Substitutions in a minibinder against a lipocalin-family protein

The binder covers a surface of β-strands and loops on its target, a lipocalin/cytosolic fatty-acid binding domain-containing protein from placental mammals (Eutheria). This surface mixes aliphatic and aromatic side chains with polar and charged ones. Every structure here is computed, and each binding outcome is a prediction from a modelled interface, not a measurement.

Target sequence: MPAGLQSAVLGVVILVQARMAVQPDLDSQKIVGFWREVGVASDHNLALHTPKRLEGLFLTLNGANLTVKVVYNNSGSCETEKIVGSEMDVSGKFIFPGRRELQVLDTDYEHYAILRVSLHWRGSDFEVLKYFSRSLQDENEPGFWKFRELTADTGLYLVARQGRCAQLLKEVSV

Starting binder, 78 residues: MFSKKEKKEIEKVIKKAIELGFKNPEELGFSKKVTFDDVFNYVMSVFLRNSFGSPRYIEKLEKLIEKELKKKIKERKK

Computed backbone of the complex, before any changes:
């Protein structure tokens, strides 16, 4: 028996993502380097308050392989994780072990990136949209109005201003 | 395994999510008779929405959430 209901849910999610997702001209080589998480939009307030907080990413791309070095603030302690994903047929969309996907929704390469991070778990899809900045400083974020528009319908927001672990990531990765 | 400090913080969120699963079942789309799986999947979704968590991290969460949910169900029967 095929998972018809679960397949229908996946089909709907794929269609919605395709409408939102693709800048056909994305240059994946230009997204490499340091990114600090500035904003997170979620449909659930409690999800914004889990104790392990992503603070930054360092991206490297070798062929189709995207290596993501992630830094977390875990109740005051900085922890790193390295994961390797592959670029899919759609530019700017990457698949990782465990059915995780990362997709670049919008970026100017030099200042900001809006990412969709999703996971498929037990027949359901979970996603969050995140705003990243190249800068360690709290400054005018030129893409934030686009992030607000993309997440306007049901978004709850967390704006991250601290970046101690992100700062450490940038320092050791340069 | 989670560190001692990390486990305490995760358990706080788990306990709050379990409370919401039983308190607001209609708002969460559960049937009128709330099942173990309804609440378990809901609590997992709280963590999965905002995570780059590895498969191992997810497995550790599953075990901890199952344990806390079983405790809560016992407490409700008393």
């Amino acid at each position: 028996m095929p998972a018809g209901l679960q397949s229908a849910v996946l089909g709907v999610v794929i269609l919605v993502q395709a409408r939102m997702a693709v800048q056909p001209d994305l240059d994946s080589q230009k997204i490499v380097g340091f990114w600090r998480e500035v904003g997170v939009a979620s449909d659930h307030n409690l999800a914004l308050h889990t104790p392990k907080r992503l603070e930054g990413l360092f991206l490297t791309l070798n062929g189709a392989n995207l290596t993501v070095k992630v830094v977390y603030n875990n109740s005051g302690s900085c922890e790193t994780e390295k994961i390797v994903g592959s670029e899919m047929d759609v530019s700017g969309k990457f698949i990782f072990p465990g059915r995780r996907e990362l997709q670049v929704l919008d970026t100017d390469y030099e200042h900001y990136a809006i990412l969709r991070v999703s996971l498929h778990w037990r027949g359901s899809d979970f996603e969050v949209l995140k705003y990243f900045s190249r800068s360690l400083q709290d400054e005018n974020e030129p893409g934030f109005w686009k992030f607000r528009e993309l997440t306007a319908d049901t978004g709850l927001y967390l704006v991250a201003r601290q970046g101690r672990c992100a700062q450490l990531l940038k320092e050791v990765s340069v | 395994m989670f560190s001692k400090k990390e486990k305490k913080e995760i358990e706080k969120v788990i306990k709050k999510a379990i409370e919401l699963g039983f308190k607001n079942p209609e708002e969460l789309g559960f049937s009128k008779k709330v099942t173990f799986d309804d609440v378990f999947n809901y609590v997992m979704s709280v963590f999965l929405r905002n995570s780059f968590g590895s498969p191992r991290y997810i497995e550790k969460l599953e075990k901890l959430i199952e344990k806390e949910l079983k405790k809560k169900i016992k407490e409700r029967k008393k």

Target residues are always marked as such, and all others belong to the binder. Initially, binder helix 1 lies against target T50, P51 and N74, while helices 2 and 3 meet target L119 and W121. The loop between these last two helices sets F52 among target L54, I83, L102 and V117. Each mutant is made from the template, the best design so far, and compared with it.

(1) The predicted affinity of V46E+N50L comes out behind that of the template. In helix 2, V46 only grazes target L46 and T50, as N50 does target K130. The mutant cannot be placed reliably on the target, so its contacts offer no explanation. A charge at position 46 may be costly beside a target leucine, but neither substitution is isolated.

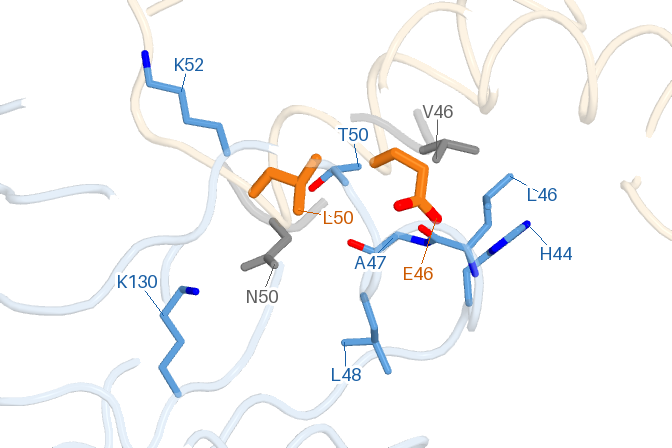
V46E+N50L laid onto the template's pose near target L46, T50 and K130, with old side chains gray, new ones orange and target residues blue. Here and below, any dashes link polar atoms that lie close in one sampled model; the text follows the consensus of the predictions, so the two can differ.

(2) Binding under E9A+F47M is predicted to be preserved, and the template stays. A9 rests on target P51 as E9 did, suggesting that this helix 1 contact needs no charge. M47, in helix 2, loses the contact with target T50. The binder shifts, pairing E6 with target K52 instead of target N74 and bringing F40 against target F126, which may compensate.

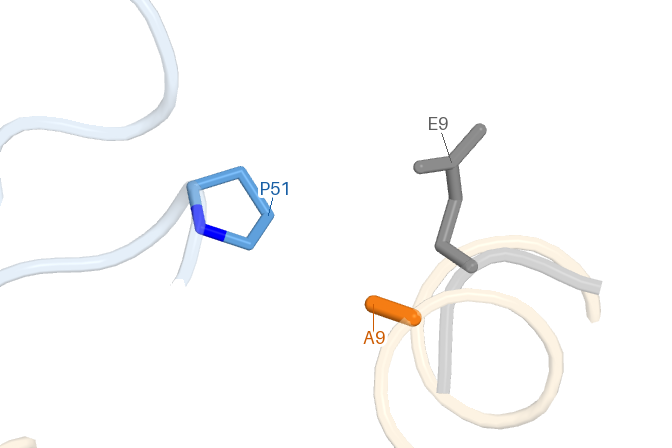
E9A beside target P51, with the old binder laid onto the new pose.

(3) The E6P+E9D mutant is expected to bind about as tightly as the template and is not kept. Proline removes a hydrogen bond to target N74, but also a negative charge close to target E79, and these effects may cancel. The shorter D9 still reaches target P51. In the shifted pose, M44 moves from target W121 to target L119.

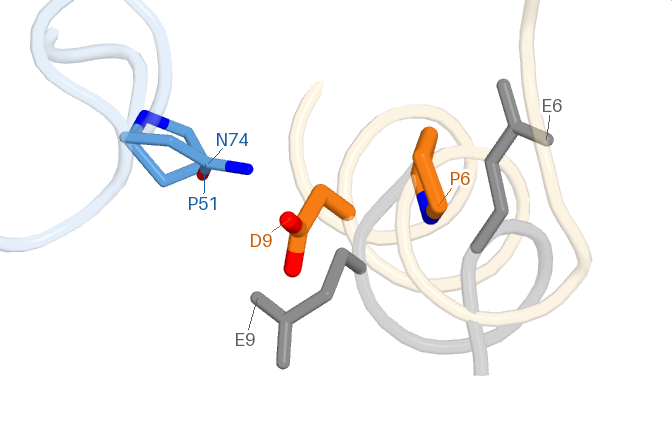
E6P+E9D near target P51 and N74, with the old binder laid onto the new pose.

(4) For R49K+S54T, predicted affinity is unaltered, as is the template. In helix 2, R49 forms a salt bridge with target D43, whereas K49 makes a backbone hydrogen bond to target K130. The salt bridge thus appears replaceable. Loop position 54 stays at the fringe of the interface, near target E81.

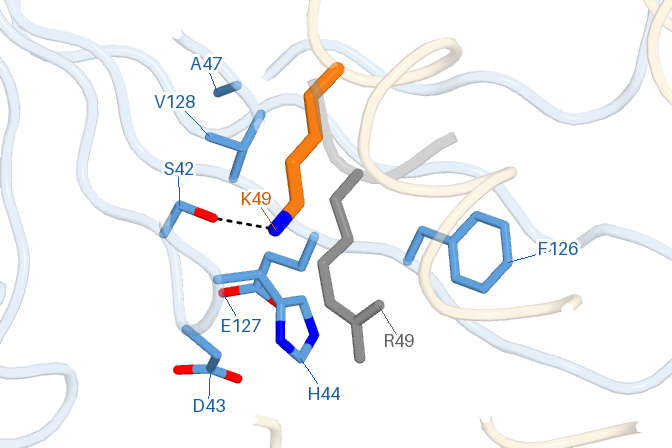
R49K with target S42, D43, H44 and V128.

(5) The complex bearing V13N+N50S is predicted to be far looser than with the template. V13, in helix 1, normally sits against target T50, while N50 has only marginal contact. No reliable pose emerges for the mutant. Asparagine is more polar than valine and a poor helix former, so V13N is a plausible but unproven cause.

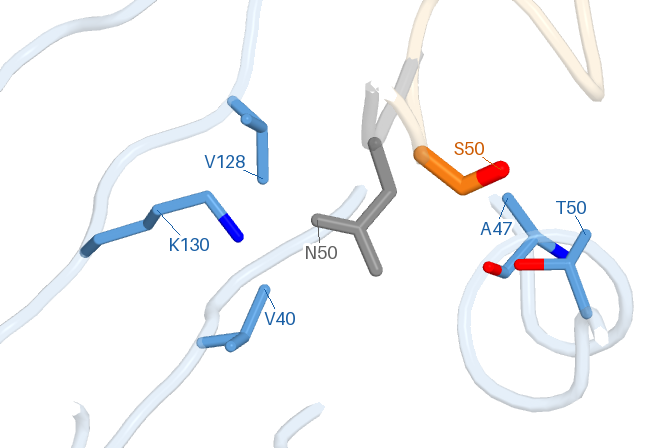
N50S laid onto the template's pose near target T50, V128 and K130.

(6) K16M+N50I is modelled as an equally effective binder and is not carried forward. Both positions previously had little or no contact. Now M16, in helix 1, meets target L48, and I50 meets target T50. The binder also shifts and E6 leaves target N74, so the added nonpolar contact comes with other changes and yields no net benefit.

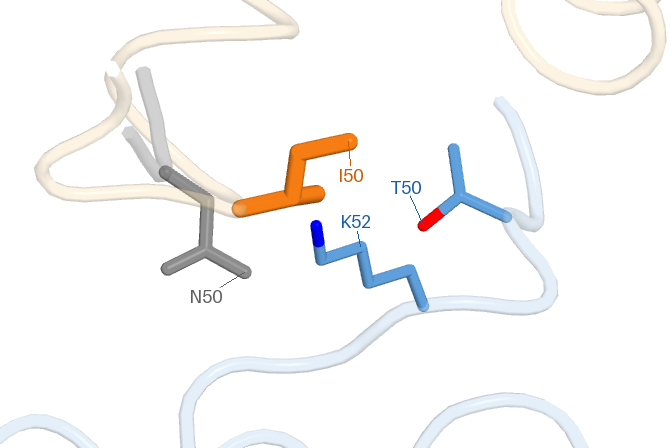
N50I near target T50 and K52, with the old binder laid onto the new pose.

(7) The predicted affinity of R49A+N50Q comes out ahead, and this mutant becomes the template. A49 gives up the salt bridge to target D43, rests on target L46 and makes a backbone hydrogen bond to target K130. Q50 hydrogen-bonds to the backbone of target L48 and T50, and its own backbone pairs with that of target L54. The pose shifts, adding a salt bridge from E6 to target K52. A small residue at 49 may let the end of helix 2 settle against the strands, although the two substitutions cannot be credited separately.

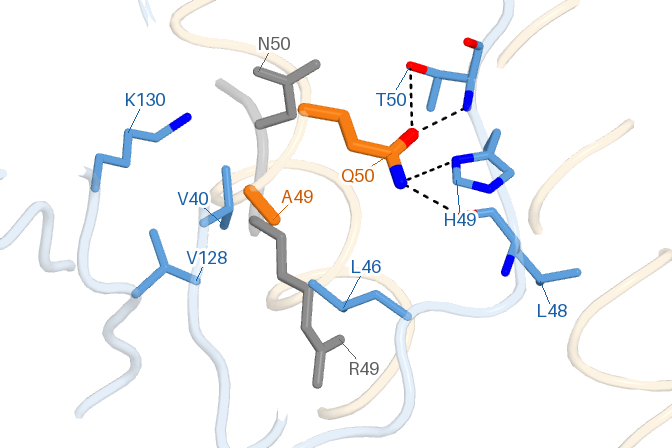
R49A+N50Q among target L46, L48, T50 and K130, with the old binder laid onto the new pose.

(8) Under K5R+A17L, computed binding is preserved, and the template stands. Position 5 goes from glancing contact with target N74 and E79 to no stable contact. L17 reaches target L48 more fully than alanine did, but Y42 loses its packing against that same leucine, so one contact may simply replace another.

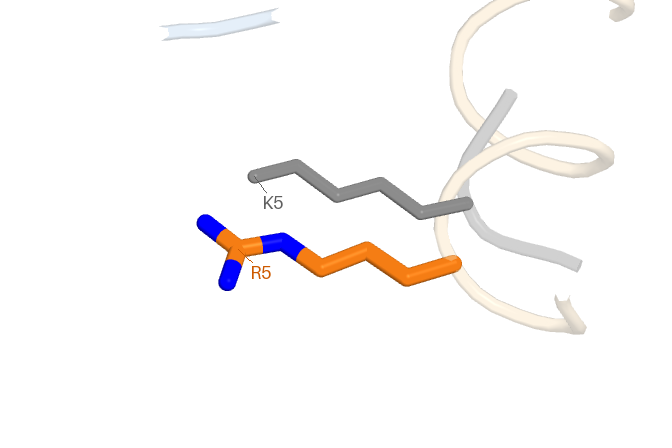
K5R with the old binder laid onto the new pose and no target residue near enough to draw.

(9) The S45Y+A49D mutant is predicted to bind less tightly than the template. In helix 2, Y45 trades serine's hydrogen bond to target H44 for one to target D43 and spreads onto target F126 and V128. D49 gains a salt bridge with target K130 but lies near the like charge of target E37. The backbone bond from Q50 to target L54 disappears, as does the E6 salt bridge. Repulsion or crowding may outweigh the new contacts.

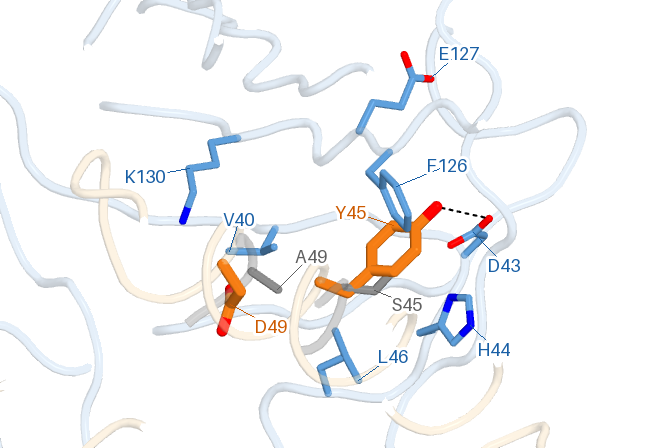
S45Y+A49D with target D43, H44, F126 and K130.

(10) For F47Y+A49L, predicted affinity is compromised. Y47 does not hold the phenylalanine's contact with target T50. L49 adds contacts with target V40 and V128, yet the backbone bond from Q50 to target L54 is again lost. Together with mutant 9, this suggests that a larger residue at 49 holds the helix end away from the strand.

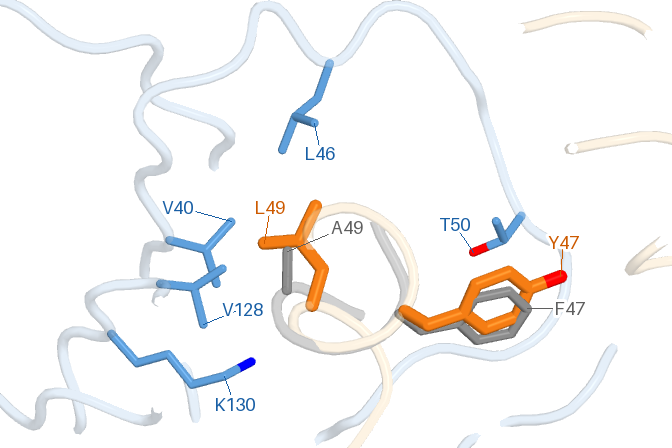
F47Y+A49L with target V40, L46, T50 and V128.

(11) The complex bearing E9D+Q50S is predicted to be tighter, and both substitutions enter the template. D9 stays on target P51. S50 keeps the backbone pairing with target L54 but lacks glutamine's bonds to the backbone of target L48 and T50, while K5 gains a hydrogen bond to target N74. These contacts do not clearly explain the gain. Serine's acceptability here does point toward V13N as the liability in mutant 5, though the templates differ.

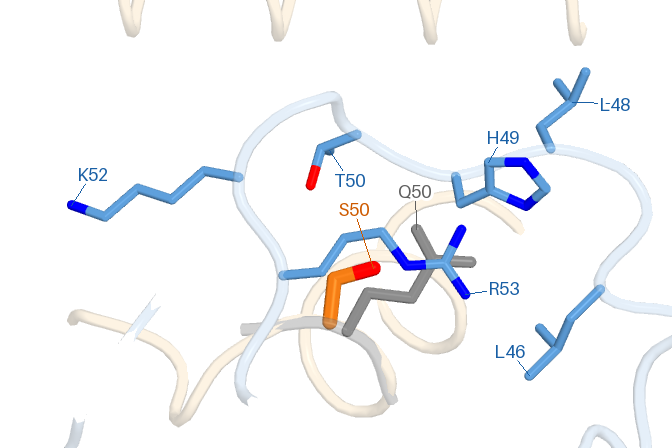
Q50S beside target L48, H49, T50 and R53.

(12) F40I+F52L is expected to be as effective a binder as the template, which is retained. I40, in helix 2, keeps target W121 but loses target F126. F52 touches target I83, L102 and V117, whereas L52 touches target L54, V70 and V117. This hydrophobic pocket seems to accept a sizeable aliphatic side chain in place of a ring.

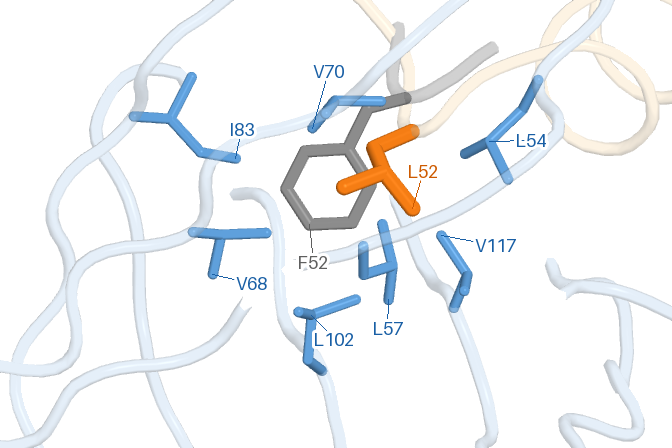
F52L among target L54, V70, I83, L102 and V117.

(13) The predicted affinity of K16E+A49R falls far behind that of the template. E16 loses lysine's contact with target L48. R49 recovers the salt bridge to target D43, but the binder shifts, L20 leaves target L48 and E6 parts from target K52. The result fits a preference for a small residue at 49, although K16E may share responsibility.

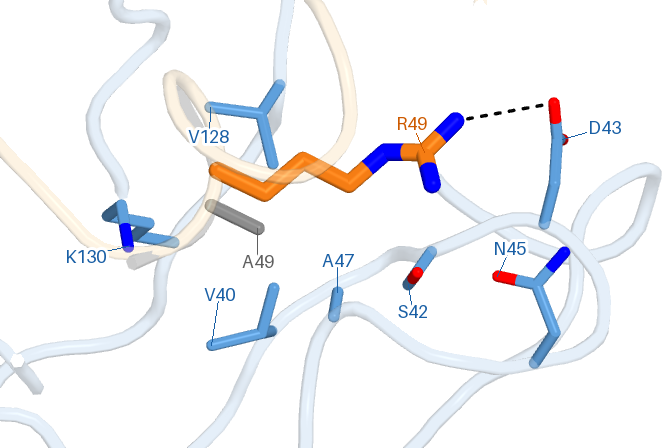
A49R with target D43, A47, V128 and K130.

(14) Binding under F47Q+E62M is predicted to be severely impaired. In helix 3, E62 accepts a hydrogen bond from target W121 and forms a salt bridge with target R122. Methionine still lies against the tryptophan but supplies neither polar interaction. Q47 also loses target T50. Because that loss was tolerated in mutant 2, the missing carboxylate is the likelier cause, though a polar residue at 47 could carry its own cost.

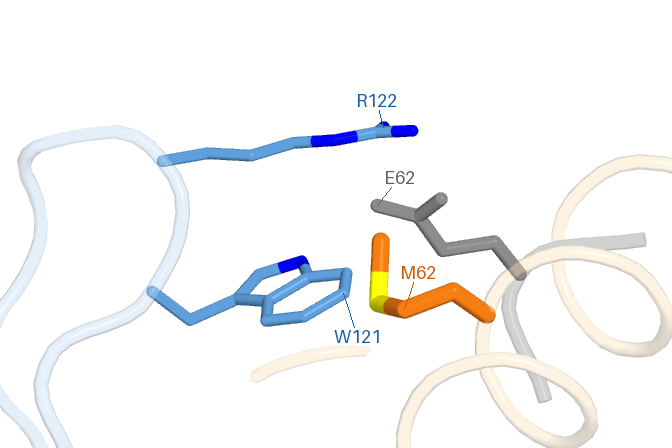
E62M beside target W121 and R122.

(15) The E27Q+N41H mutant is computed to bind about as tightly as the template and is not adopted. Loop residue 27 bonds to target N45 through its backbone, which glutamine can do as readily as glutamate. H41, in helix 2, rests on target F126 just as asparagine did.

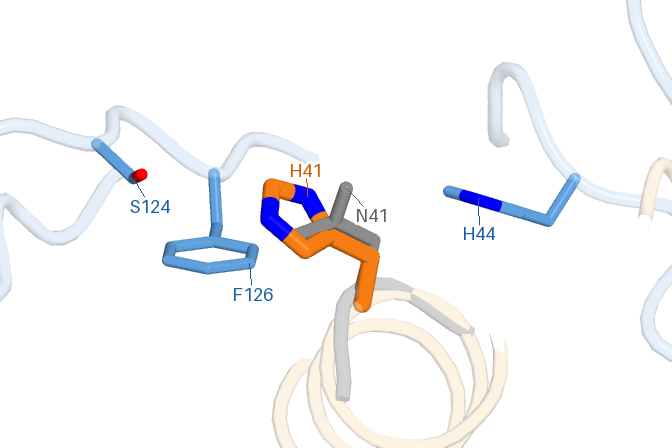
N41H near target H44, S124 and F126.

(16) For K16Y+F52G, predicted affinity is heavily compromised. Y16 fails to hold target L48. Glycine, having no side chain, vacates the pocket formed by target I83, L102 and V117, and it may also loosen the binder loop. Contacts made by K5, E6 and F40 are lost too. Since leucine was tolerated at 52, the empty pocket is a likely cause, but K16Y may contribute.

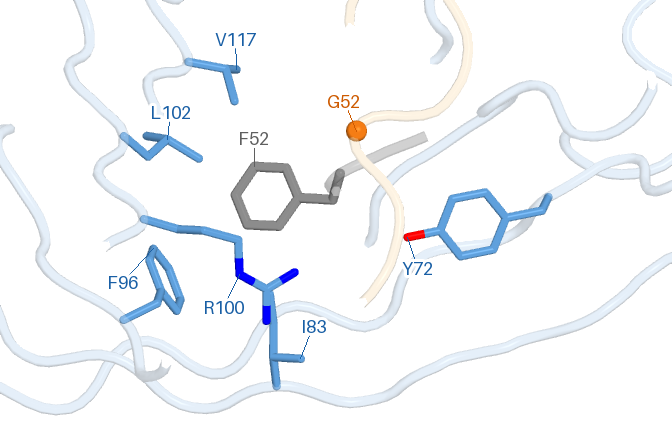
F52G with target Y72, I83, R100, L102 and V117.

(17) The complex bearing S45A+G53L is predicted to be tighter than with the template, and both substitutions are kept. A45 rests on target H44 as serine did. L53 retains glycine's backbone hydrogen bond to target R100 and adds a side chain against target L119, while P55 comes onto target W121. Broader hydrophobic coverage and alanine's preference for helices could each help.

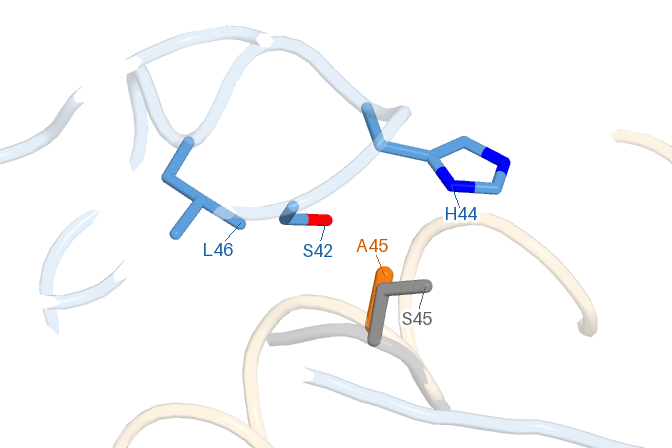
S45A beside target S42, H44 and L46.

Mutant 17 is the best design overall, carrying E9D+S45A+R49A+N50S+G53L relative to the start. It is predicted to bind far better than the starting binder, and its interface is modelled with confidence.

Final binder: MFSKKEKKDIEKVIKKAIELGFKNPEELGFSKKVTFDDVFNYVMAVFLASSFLSPRYIEKLEKLIEKELKKKIKERKK

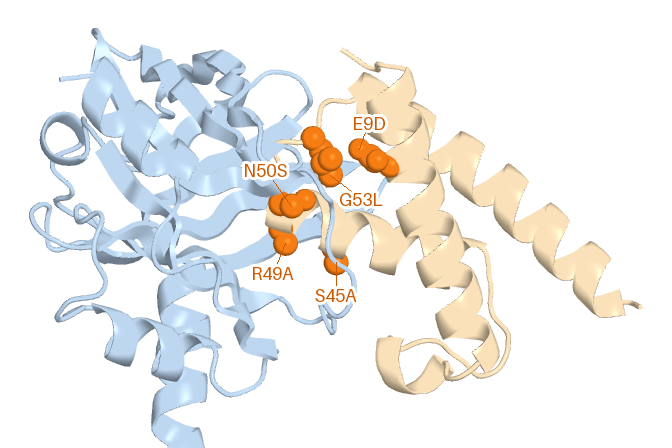
The whole final complex, with the target pale blue, the binder pale orange and side chains that differ from the start as orange spheres.

Because all substitutions came in pairs, the preferences of single positions are inferences. The predictions favor small side chains toward the end of helix 2, with alanine at 45 and 49 and serine at 50, where the binder backbone bonds to target K130 and L54. In the following loop they favor substantial hydrophobic residues: phenylalanine or leucine at 52 against target V117, and leucine at 53 against target L119. F40, M44, L48 and I58 give nonpolar cover to the patch around target L119, W121 and F126, and glutamate at 62 adds polar bonds to target W121 and R122. V13, K16, L20, Y42 and F47 hold the target loop around target L48 and T50. Positions 5, 6, 9, 27 and 41 appear more permissive. The predictions argue against bulk or charge at 49, even when it adds a salt bridge, and against emptying the pocket at 52 or removing the carboxylate at 62. More tentatively, they disfavor polar or charged replacements for V13 and V46.